The target is a DUF4253 domain-containing protein from Nocardia.

Target sequence: MNTVYRTWDWPADAARLAERLVADLPALELDFIPISLERLEAELLRRFSDPAQLTAPEARTWYEGASAYFGEVMVRGWGKWGWSTEWDDTDPPEVMPPEETDLEPLSPWEAVLRAVSSRTGDELITVWCRWDDAMMDWVAESVEDADWEPYQDAD

Starting minibinder sequence: DEDEEEEEEEEERKEIVEDLKEIADILEERLAERAARNKDVNRFDYKSILRIIDVVKKIIAKIEENNVYNEKYIEILIELLRMAERILNSL

Predicted starting complex, target first:
């Protein structure tokens, strides 16, 4: 007899939570493309005047959905879920940056709270752009620094 | 034999790179058309796509200059162009 909880798949759960938010908000046209993050953030700011409202029990569906959606947009970009079957279910997974960059892991939940608290309207898309820039910087540098020699068997 | 199979795979990689080069040109042309006609083009999106295409062209140039069709860089090209297309389609 095994514990079914150990086979739980957070990336699938995150996608499902995000799709629920998409279905709940058809007017926003949430299509997992980065520009949609501006539309999501605008709606967050309209609904919540401060982060305490977002963390309240009655907002849980919104908070989890928005965080999962943002995480999914990042994972469809340059991120990957940092997750394993040993993950503590009380601490939500983070989005890990490409190994080649010096970026820090991202908590989508903390980013959504920051978007509401800062009220700039572009917190989420700015994170995406920062990761994209870092990846492009690394690729450009690696191409300039690489030894371009014909590939040969190592041994 | 294995040598013939490797030569066939190398020719396939060359064909893929030529296709990716054409795709990059198409995406650049589409971006230029969007920038010329659409007041609503998000500036970060435009800048991001341009940066991606620039990097793609640099990688292709290096591949062609060195005649080294490394699978690692071909995979990077595919991912970059997929990302550029995803962003462009949202404009």
């Amino acid at each position: 007899m095994n514990t079914v909880y150990r086979t739980w798949d957070w990336p699938a759960d995150a996608a499902r939570l995000a799709e629920r938010l998409v279905a709940d908000l058809p007017a926003l046209e949430l299509d997992f493309i980065p520009i949609s993050l501006e539309r999501l953030e605008a709606e967050l700011l309209r609904r919540f005047s401060d982060p305490a409202q977002l963390t309240a029990p009655e907002a849980r569906t919104w908070y989890e959905g928005a965080s999962a959606y943002f995480g999914e947009v990042m994972v469809r970009g340059w991120g990957k879920w940092g997750w394993s079957t040993e993950w503590d279910d009380t601490d939500p997974p983070e989005v890990m940056p490409p190994e080649e960059t010096d970026l820090e892991p991202l908590s989508p939940w903390e980013a959504v709270l920051r978007a509401v608290s800062s009220r700039t309207g572009d917190e989420l898309i700015t994170v995406w752009c920062r990761w994209d820039d870092a990846m492009m910087d690394w690729v450009a540098e690696s191409v300039e620094d690489a030894d371009w020699e014909p590939y040969q068997d190592a041994d | 034999d294995e040598d013939e199979e490797e030569e066939e795979e190398e020719e396939e990689r060359k064909e893929i790179v030529e296709d990716l080069k054409e795709i990059a040109d198409i995406l650049e042309e589409r971006l230029a058309e969007r920038a010329a006609r659409n007041k609503d083009v998000n500036r970060f999106d435009y800048k991001s796509i341009l940066r991606i295409i620039d990097v793609v062209k640099k990688i292709i140039a290096k591949i062609e200059e060195n005649n080294v069709y490394n699978e690692k860089y071909i995979e990077i090209l595919i991912e970059l162009l997929r990302m550029a297309e995803r962003i462009l389609n949202s404009l």

Nothing here comes from a binding experiment: all structures and outcomes are computed predictions.

## Candidate 1: positions 63 and 68

With aspartate in place of the binder's Ile63 and glutamate in place of Val68, the design ranks far lower. Ile63, in helix 2, and Val68, in the following loop, both pack against the target's Trp148, and Val68 also meets Pro150. The variant has no reliable docked model. Carboxylates are probably poor partners for these nonpolar rings, though either edit could be responsible.

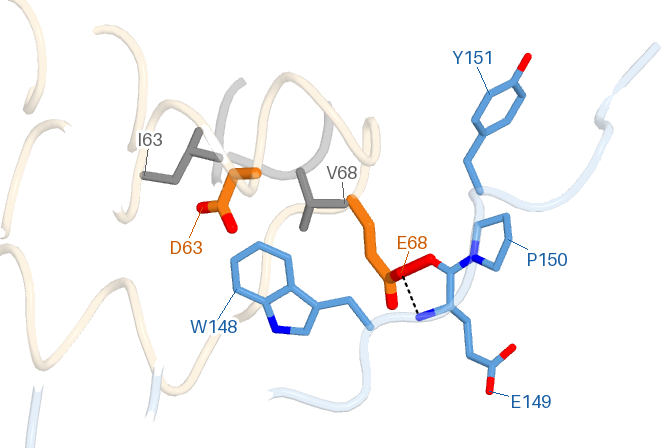
Aspartate in place of Ile63 and glutamate in place of Val68 near the target's Trp148 and Pro150, with old side chains gray, new ones orange and target residues blue. The close-ups each come from a single predicted structure, whose polar contacts are dashed; the description keeps to bonds found in a majority of the models.

## Candidate 2: position 59

Leucine in place of Ile59 makes a much poorer predicted binder. From helix 2, the isoleucine rests on the target's Val139 and Val143, while the leucine variant cannot be placed with confidence. The two side chains are isomers, so the fit against these valines seems to depend on where the chain branches.

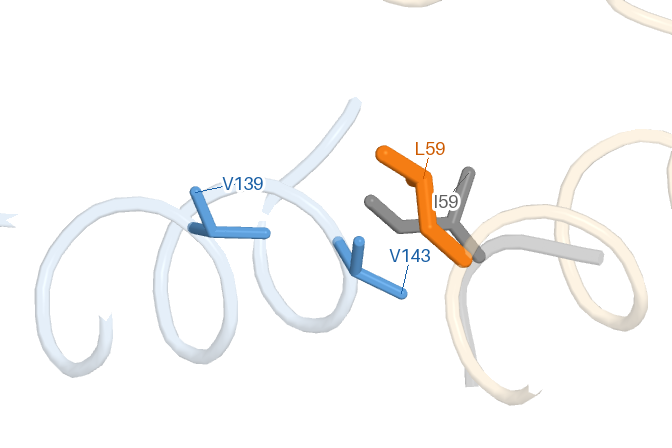
Leucine in place of Ile59, beside the target's Val139 and Val143.

## Candidate 3: positions 73 and 86

Arginine in place of Tyr73, together with lysine in place of Arg86, is strongly disfavored by the calculation. Both sites are in helix 3. Tyr73 packs on the target's Val143 and Trp148, while Arg86 lies against Ile33 and Arg76 and hydrogen-bonds to the backbone of Phe32 and Arg76. No dependable pose emerges. Losing the aromatic ring could matter, as could losing the guanidinium, which offers more hydrogen-bond donors than lysine's amine.

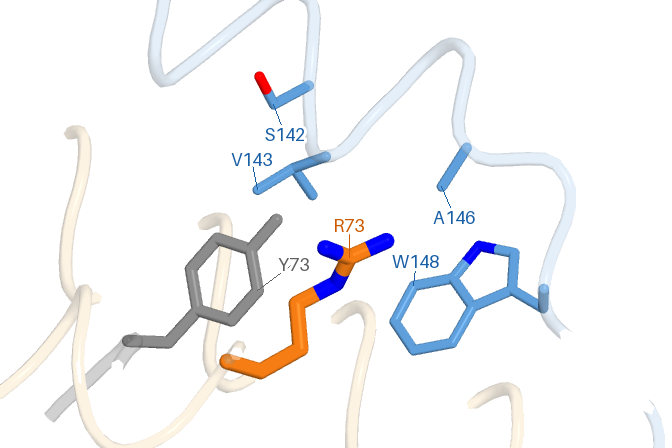
Arginine in place of Tyr73, near the target's Ser142, Val143, Ala146 and Trp148.

## Candidate 4: positions 62 and 76

Predicted affinity falls sharply with tyrosine in place of the binder's Lys62 and valine in place of its Ile76. Lys62 lies along the target's Val143 and Trp148, and Ile76 reaches Val139 from helix 3. The variant's placement is uncertain. A rigid ring may not fit where the flexible lysine does, or valine may be too short.

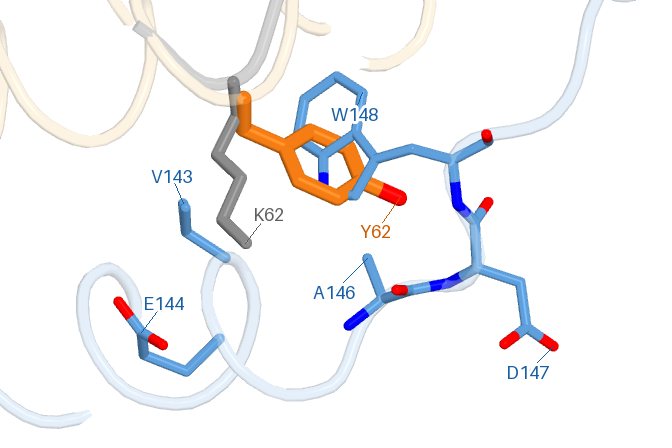
Tyrosine in place of Lys62, laid onto the earlier design's pose near the target's Val143, Glu144 and Trp148.

## Candidate 5: position 68

On its own, leucine in place of Val68 ranks far lower. The valine's contacts with the target's Trp148 and Pro150 give way to a model too uncertain to interpret. Since leucine is also nonpolar, this loop site probably depends on valine's compact shape.

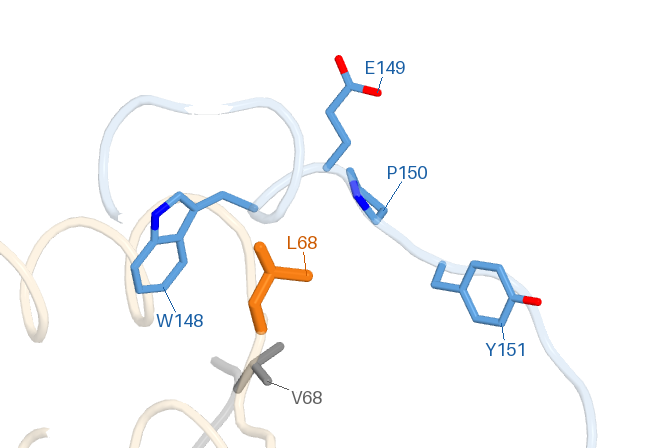
Leucine in place of Val68, beside the target's Trp148, Glu149, Pro150 and Tyr151.

## Candidate 6: positions 51, 52 and 66

Methionine in place of Arg51, alanine in place of Ile52 and serine in place of Asn66 are together expected to reduce affinity. In the starting design, Arg51 packs on the target's Met136 and forms a salt bridge with Asp137, Ile52 grazes Met136, and Asn66 meets Trp148. The variant does not dock convincingly. Removing a positive charge beside an acidic surface is a plausible cause, but the two shortened side chains may contribute.

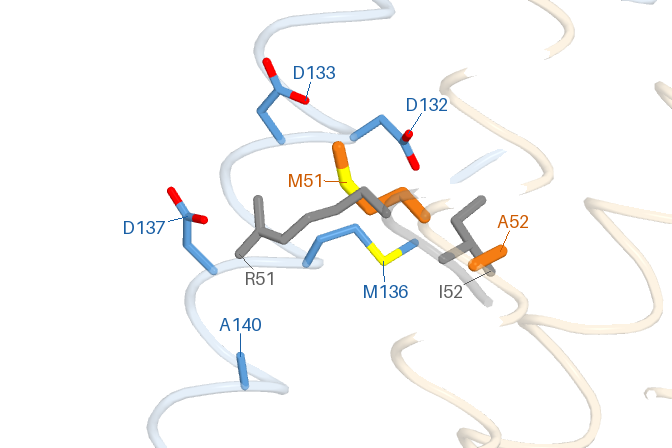
Methionine in place of Arg51 and alanine in place of Ile52, near the target's Asp132, Asp133, Met136 and Asp137.

## Candidate 7: positions 62, 73 and 79

Combining tyrosine in place of Lys62, phenylalanine in place of Tyr73 and aspartate in place of Glu79 gives a far poorer predicted binder. Lys62 and Tyr73 share the target's Val143 and Trp148, whereas Glu79 only brushes Trp78. There is again no trustworthy pose. Tyrosine at 62 is common to this candidate and candidate 4, which casts suspicion on it without isolating it.

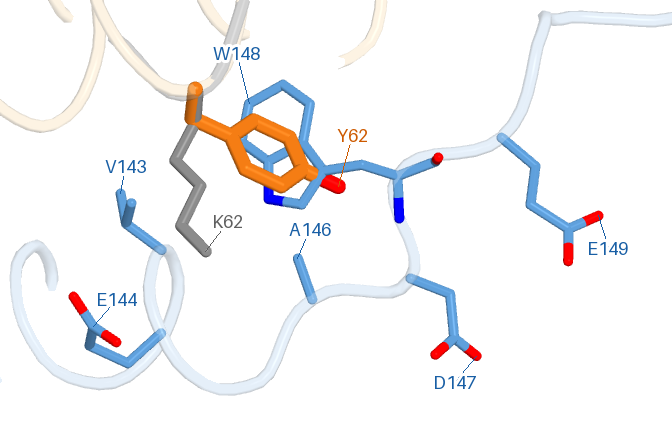
Tyrosine in place of Lys62, overlaid on the earlier design's pose near the target's Val143, Glu144 and Trp148.

## Candidate 8: position 87

The calculation heavily disfavors alanine in place of Ile87. This residue, late in helix 3, packs on the target's Trp128, and without it the binder finds no well-defined position. A methyl group presumably cannot fill the space against the indole. The starting design remains the best design so far.

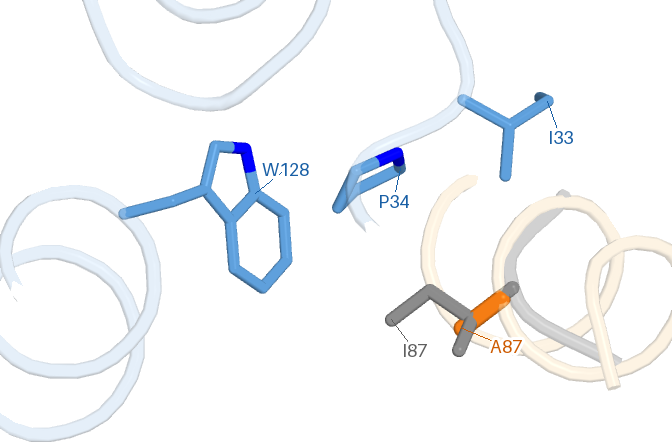
Alanine in place of Ile87, laid onto the earlier design's pose near the target's Ile33, Pro34 and Trp128.

## Candidate 9: position 63

With phenylalanine in place of Ile63, predicted affinity rises sharply. The partner is the target's Trp148 both before and after, so the gain likely comes from a better fit, with a broad aromatic ring covering the indole more effectively than isoleucine. That agrees with the poor showing of the variant carrying aspartate here. Phe63 is carried forward in what is now the best design so far.

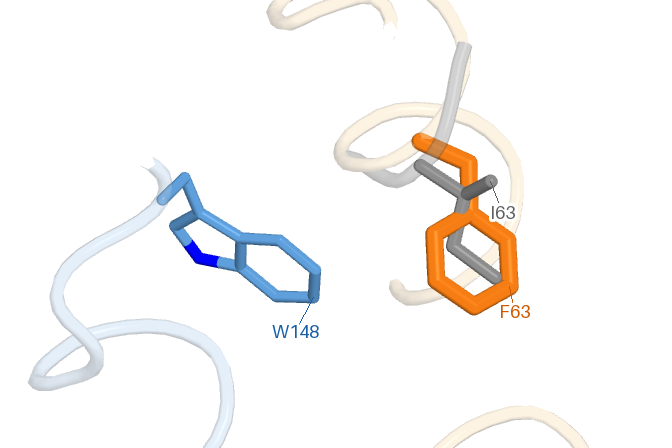
Phenylalanine in place of Ile63, beside the target's Trp148.

## Candidate 10: positions 6 and 68

Glycine in place of Glu6 and leucine in place of Val68 rank lower than the best design so far. Position 6, in helix 1, makes no lasting target contact with either residue. Val68 here packs on the target's Pro150, whereas leucine meets Trp148 and Glu149 instead. Those contacts may be a poor exchange for the proline, in keeping with candidate 5.

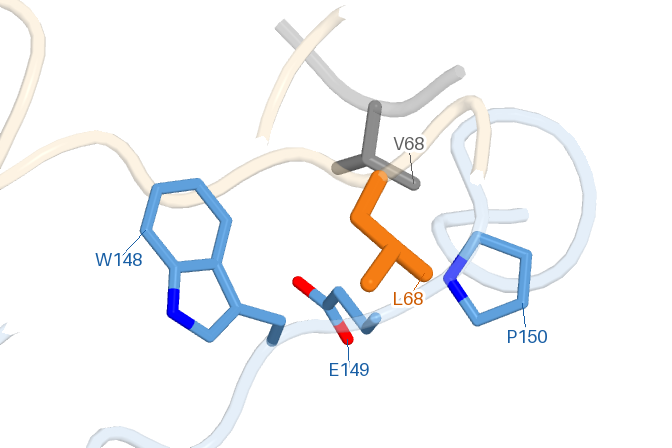
Leucine in place of Val68, with the target's Trp148, Glu149 and Pro150.

## Candidate 11: position 6

Glycine in place of Glu6, now alone, leaves predicted affinity essentially unchanged. Neither residue engages the target steadily, and the edit is not kept. This points to Leu68 as the source of the drop in candidate 10.

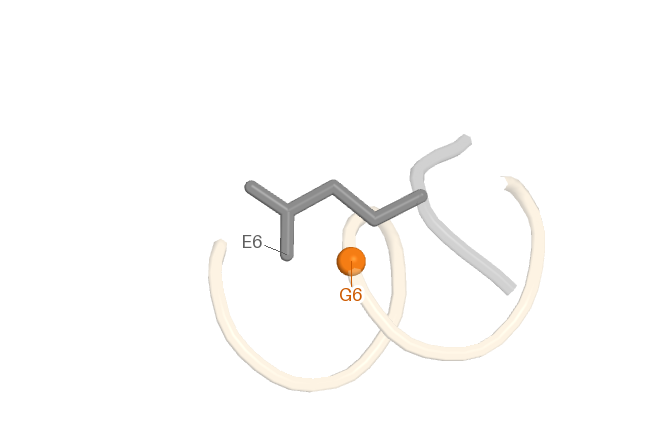
Glycine in place of Glu6, with no target residue close enough to draw.

## Candidate 12: position 63

Proline in place of Phe63 is expected to reduce affinity greatly. Phenylalanine packs on the target's Trp148, but the proline variant yields no credible complex. Proline removes the aromatic surface and, lacking a backbone NH, probably also disturbs helix 2.

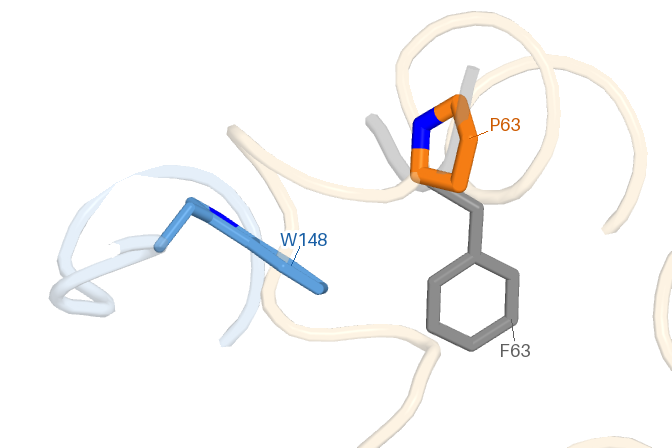
Proline in place of Phe63, overlaid on the earlier design's pose beside the target's Trp148.

## Candidate 13: positions 1 and 3

The design ranks about the same with glycine in place of Asp1 and threonine in place of Asp3. These N-terminal positions have no persistent target contact before or after, so their charges appear to matter little. The best design so far stays as it is.

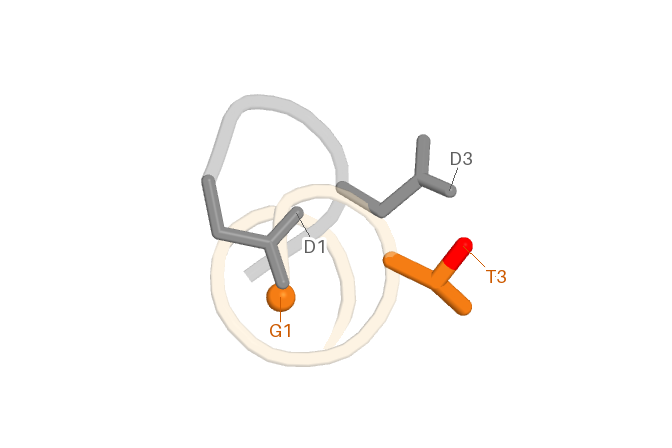
Glycine in place of Asp1 and threonine in place of Asp3, with no target residue near enough to show.

## Candidate 14: positions 52, 73 and 79

Alanine in place of Ile52, glutamate in place of Tyr73 and aspartate in place of Glu79 send predicted affinity steeply down. In the best design so far, Ile52 packs on the target's Met136 and Glu79 just reaches Trp78. Tyr73 does more, packing on Val143, Ala146 and Trp148 and hydrogen-bonding to Ser142, including its backbone. The variant cannot be positioned reliably. Loss of the tyrosine is the likeliest cause, although all three edits share the result.

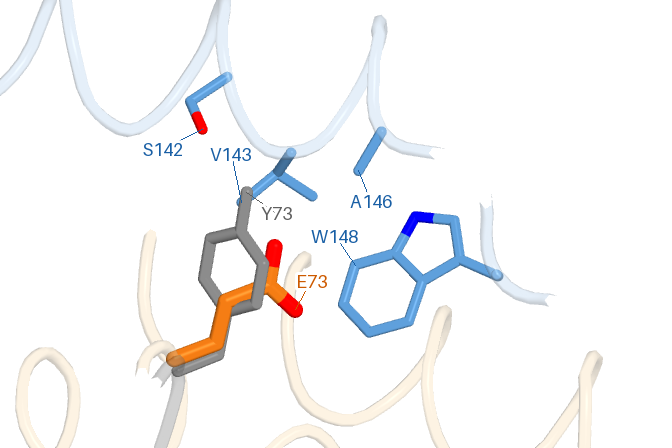
Glutamate in place of Tyr73, laid onto the earlier design's pose near the target's Ser142, Val143, Ala146 and Trp148.

## Candidate 15: positions 3, 55 and 66

Threonine in place of Asp3, methionine in place of Val55 and histidine in place of Asn66 make a better predicted binder. Position 3 still has no steady contact. Met55 keeps valine's packing on the target's Met136 and Val139 and extends to Ala140, while His66 meets Trp148 as asparagine did, now with a ring.

Nearby, the binder's Arg51 trades its salt bridge with the target's Asp137 for bridges with Asp132 and Asp133. Ser48 loses its hydrogen bond to Asp132, and Ile52 leaves Met136. Fuller packing at 55 or 66 plausibly explains the gain, but neither is tested alone. All three edits are carried forward.

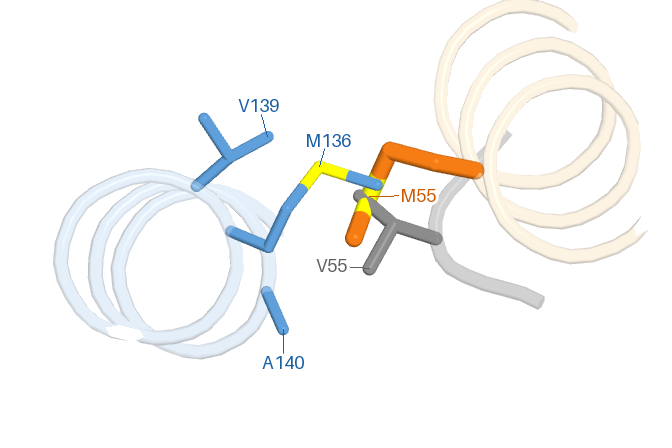
Methionine in place of Val55, beside the target's Met136, Val139 and Ala140.

## Candidate 16: positions 1 and 48

The calculation favors glycine in place of Asp1 together with histidine in place of Ser48. Position 1 remains out of steady contact. Ser48, in helix 2, has no stable partner by this point, whereas histidine packs on the target's Trp128. Since Gly1 made little difference in candidate 13, this new ring contact is the more likely cause.

Elsewhere, the binder's Glu6 gains packing on the target's Tyr151 and Lys62 on Glu144, while Phe44 loses Pro34 and Asp45 loses Ile35. Both edits join the best design so far.

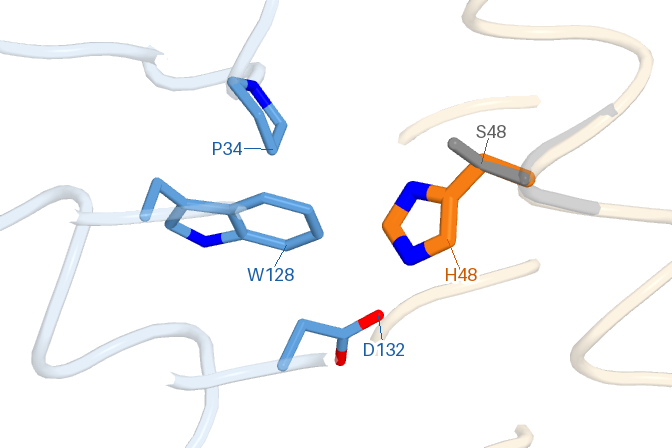
Histidine in place of Ser48, near the target's Pro34, Trp128 and Asp132.

## Candidate 17: positions 66, 76 and 79

With isoleucine in place of His66, glutamate in place of Ile76 and valine in place of Glu79, the design ranks much lower. Beforehand, His66 packs on the target's Trp148, Ile76 on Met135 and Val139, and Glu79 on Trp78. The variant's pose is unresolved. Putting a charge against methionine and valine is probably costly, though the other edits may add to the loss.

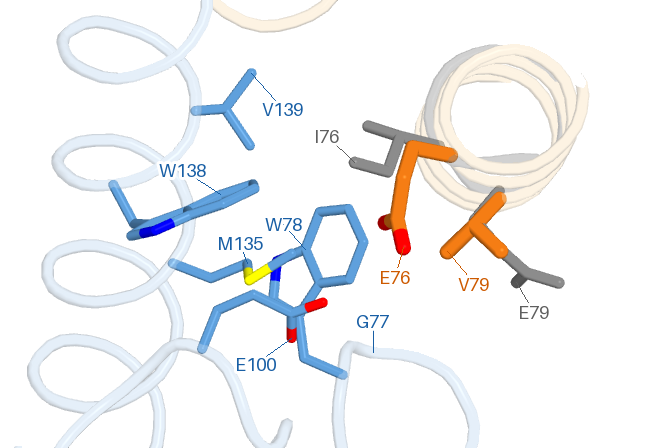
Glutamate in place of Ile76 and valine in place of Glu79, overlaid on the earlier design's pose near the target's Trp78, Met135 and Val139.

## The overall best design

Candidate 16 is the best overall, ranking far above the start with a confidently modelled interface. It carries Gly1, Thr3, His48, Met55, Phe63 and His66.

Final sequence: GETEEEEEEEEERKEIVEDLKEIADILEERLAERAARNKDVNRFDYKHILRIIDMVKKIIAKFEEHNVYNEKYIEILIELLRMAERILNSL

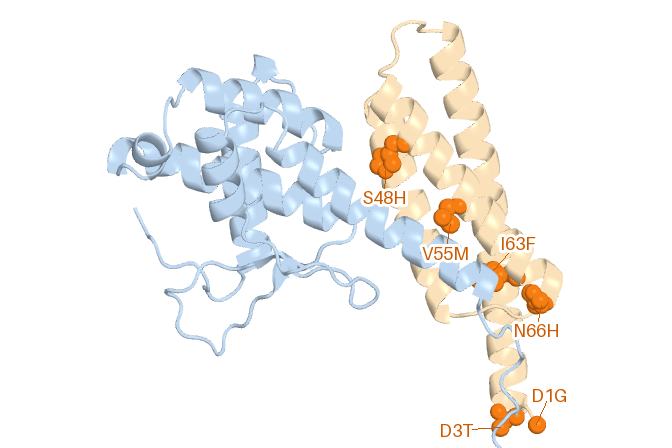
The whole final complex, with the target pale blue, the binder pale orange and side chains that differ from the start as orange spheres.

## What this target wants

The predictions favor binder helices 2 and 3 packed along the target's helical surface from Ile125 to Glu144, with the loop residue Trp148 closely surrounded. The clearest gain comes from an aromatic ring at binder position 63. His66, Lys62 and Tyr73 also meet this tryptophan, with the lysine pairing with the target's Glu144 and the tyrosine hydrogen-bonding to Ser142. A compact valine at 68 suits the neighboring Pro150.

The target's Met135, Met136, Val139 and Ala140 call for well-fitted nonpolar side chains, supplied by the binder's Met55, Ile59, Ile76 and Leu80. Farther along, the models favor a ring at 48 against Trp128 and a sizeable hydrophobic residue at 87, which finally rests on Ile33. The binder's Phe44 covers Ile35, Ile125, Trp128 and Cys129, and its Met83 covers Gly77 and Trp78, though neither is varied. Positive side chains complement the target's acids, with Arg51 at Asp132 and Asp133 and Lys72 at Glu100, while Arg86 bonds to the backbone of the target's Arg76.

The calculations argue against leucine at 59 or 68, proline at 63 and alanine at 87. Less certainly, because these edits come only in combinations, they disfavor acids at the nonpolar contacts, tyrosine at 62 and any of the tried replacements for Tyr73. The edits at positions 1, 3 and 6 appear to make little difference.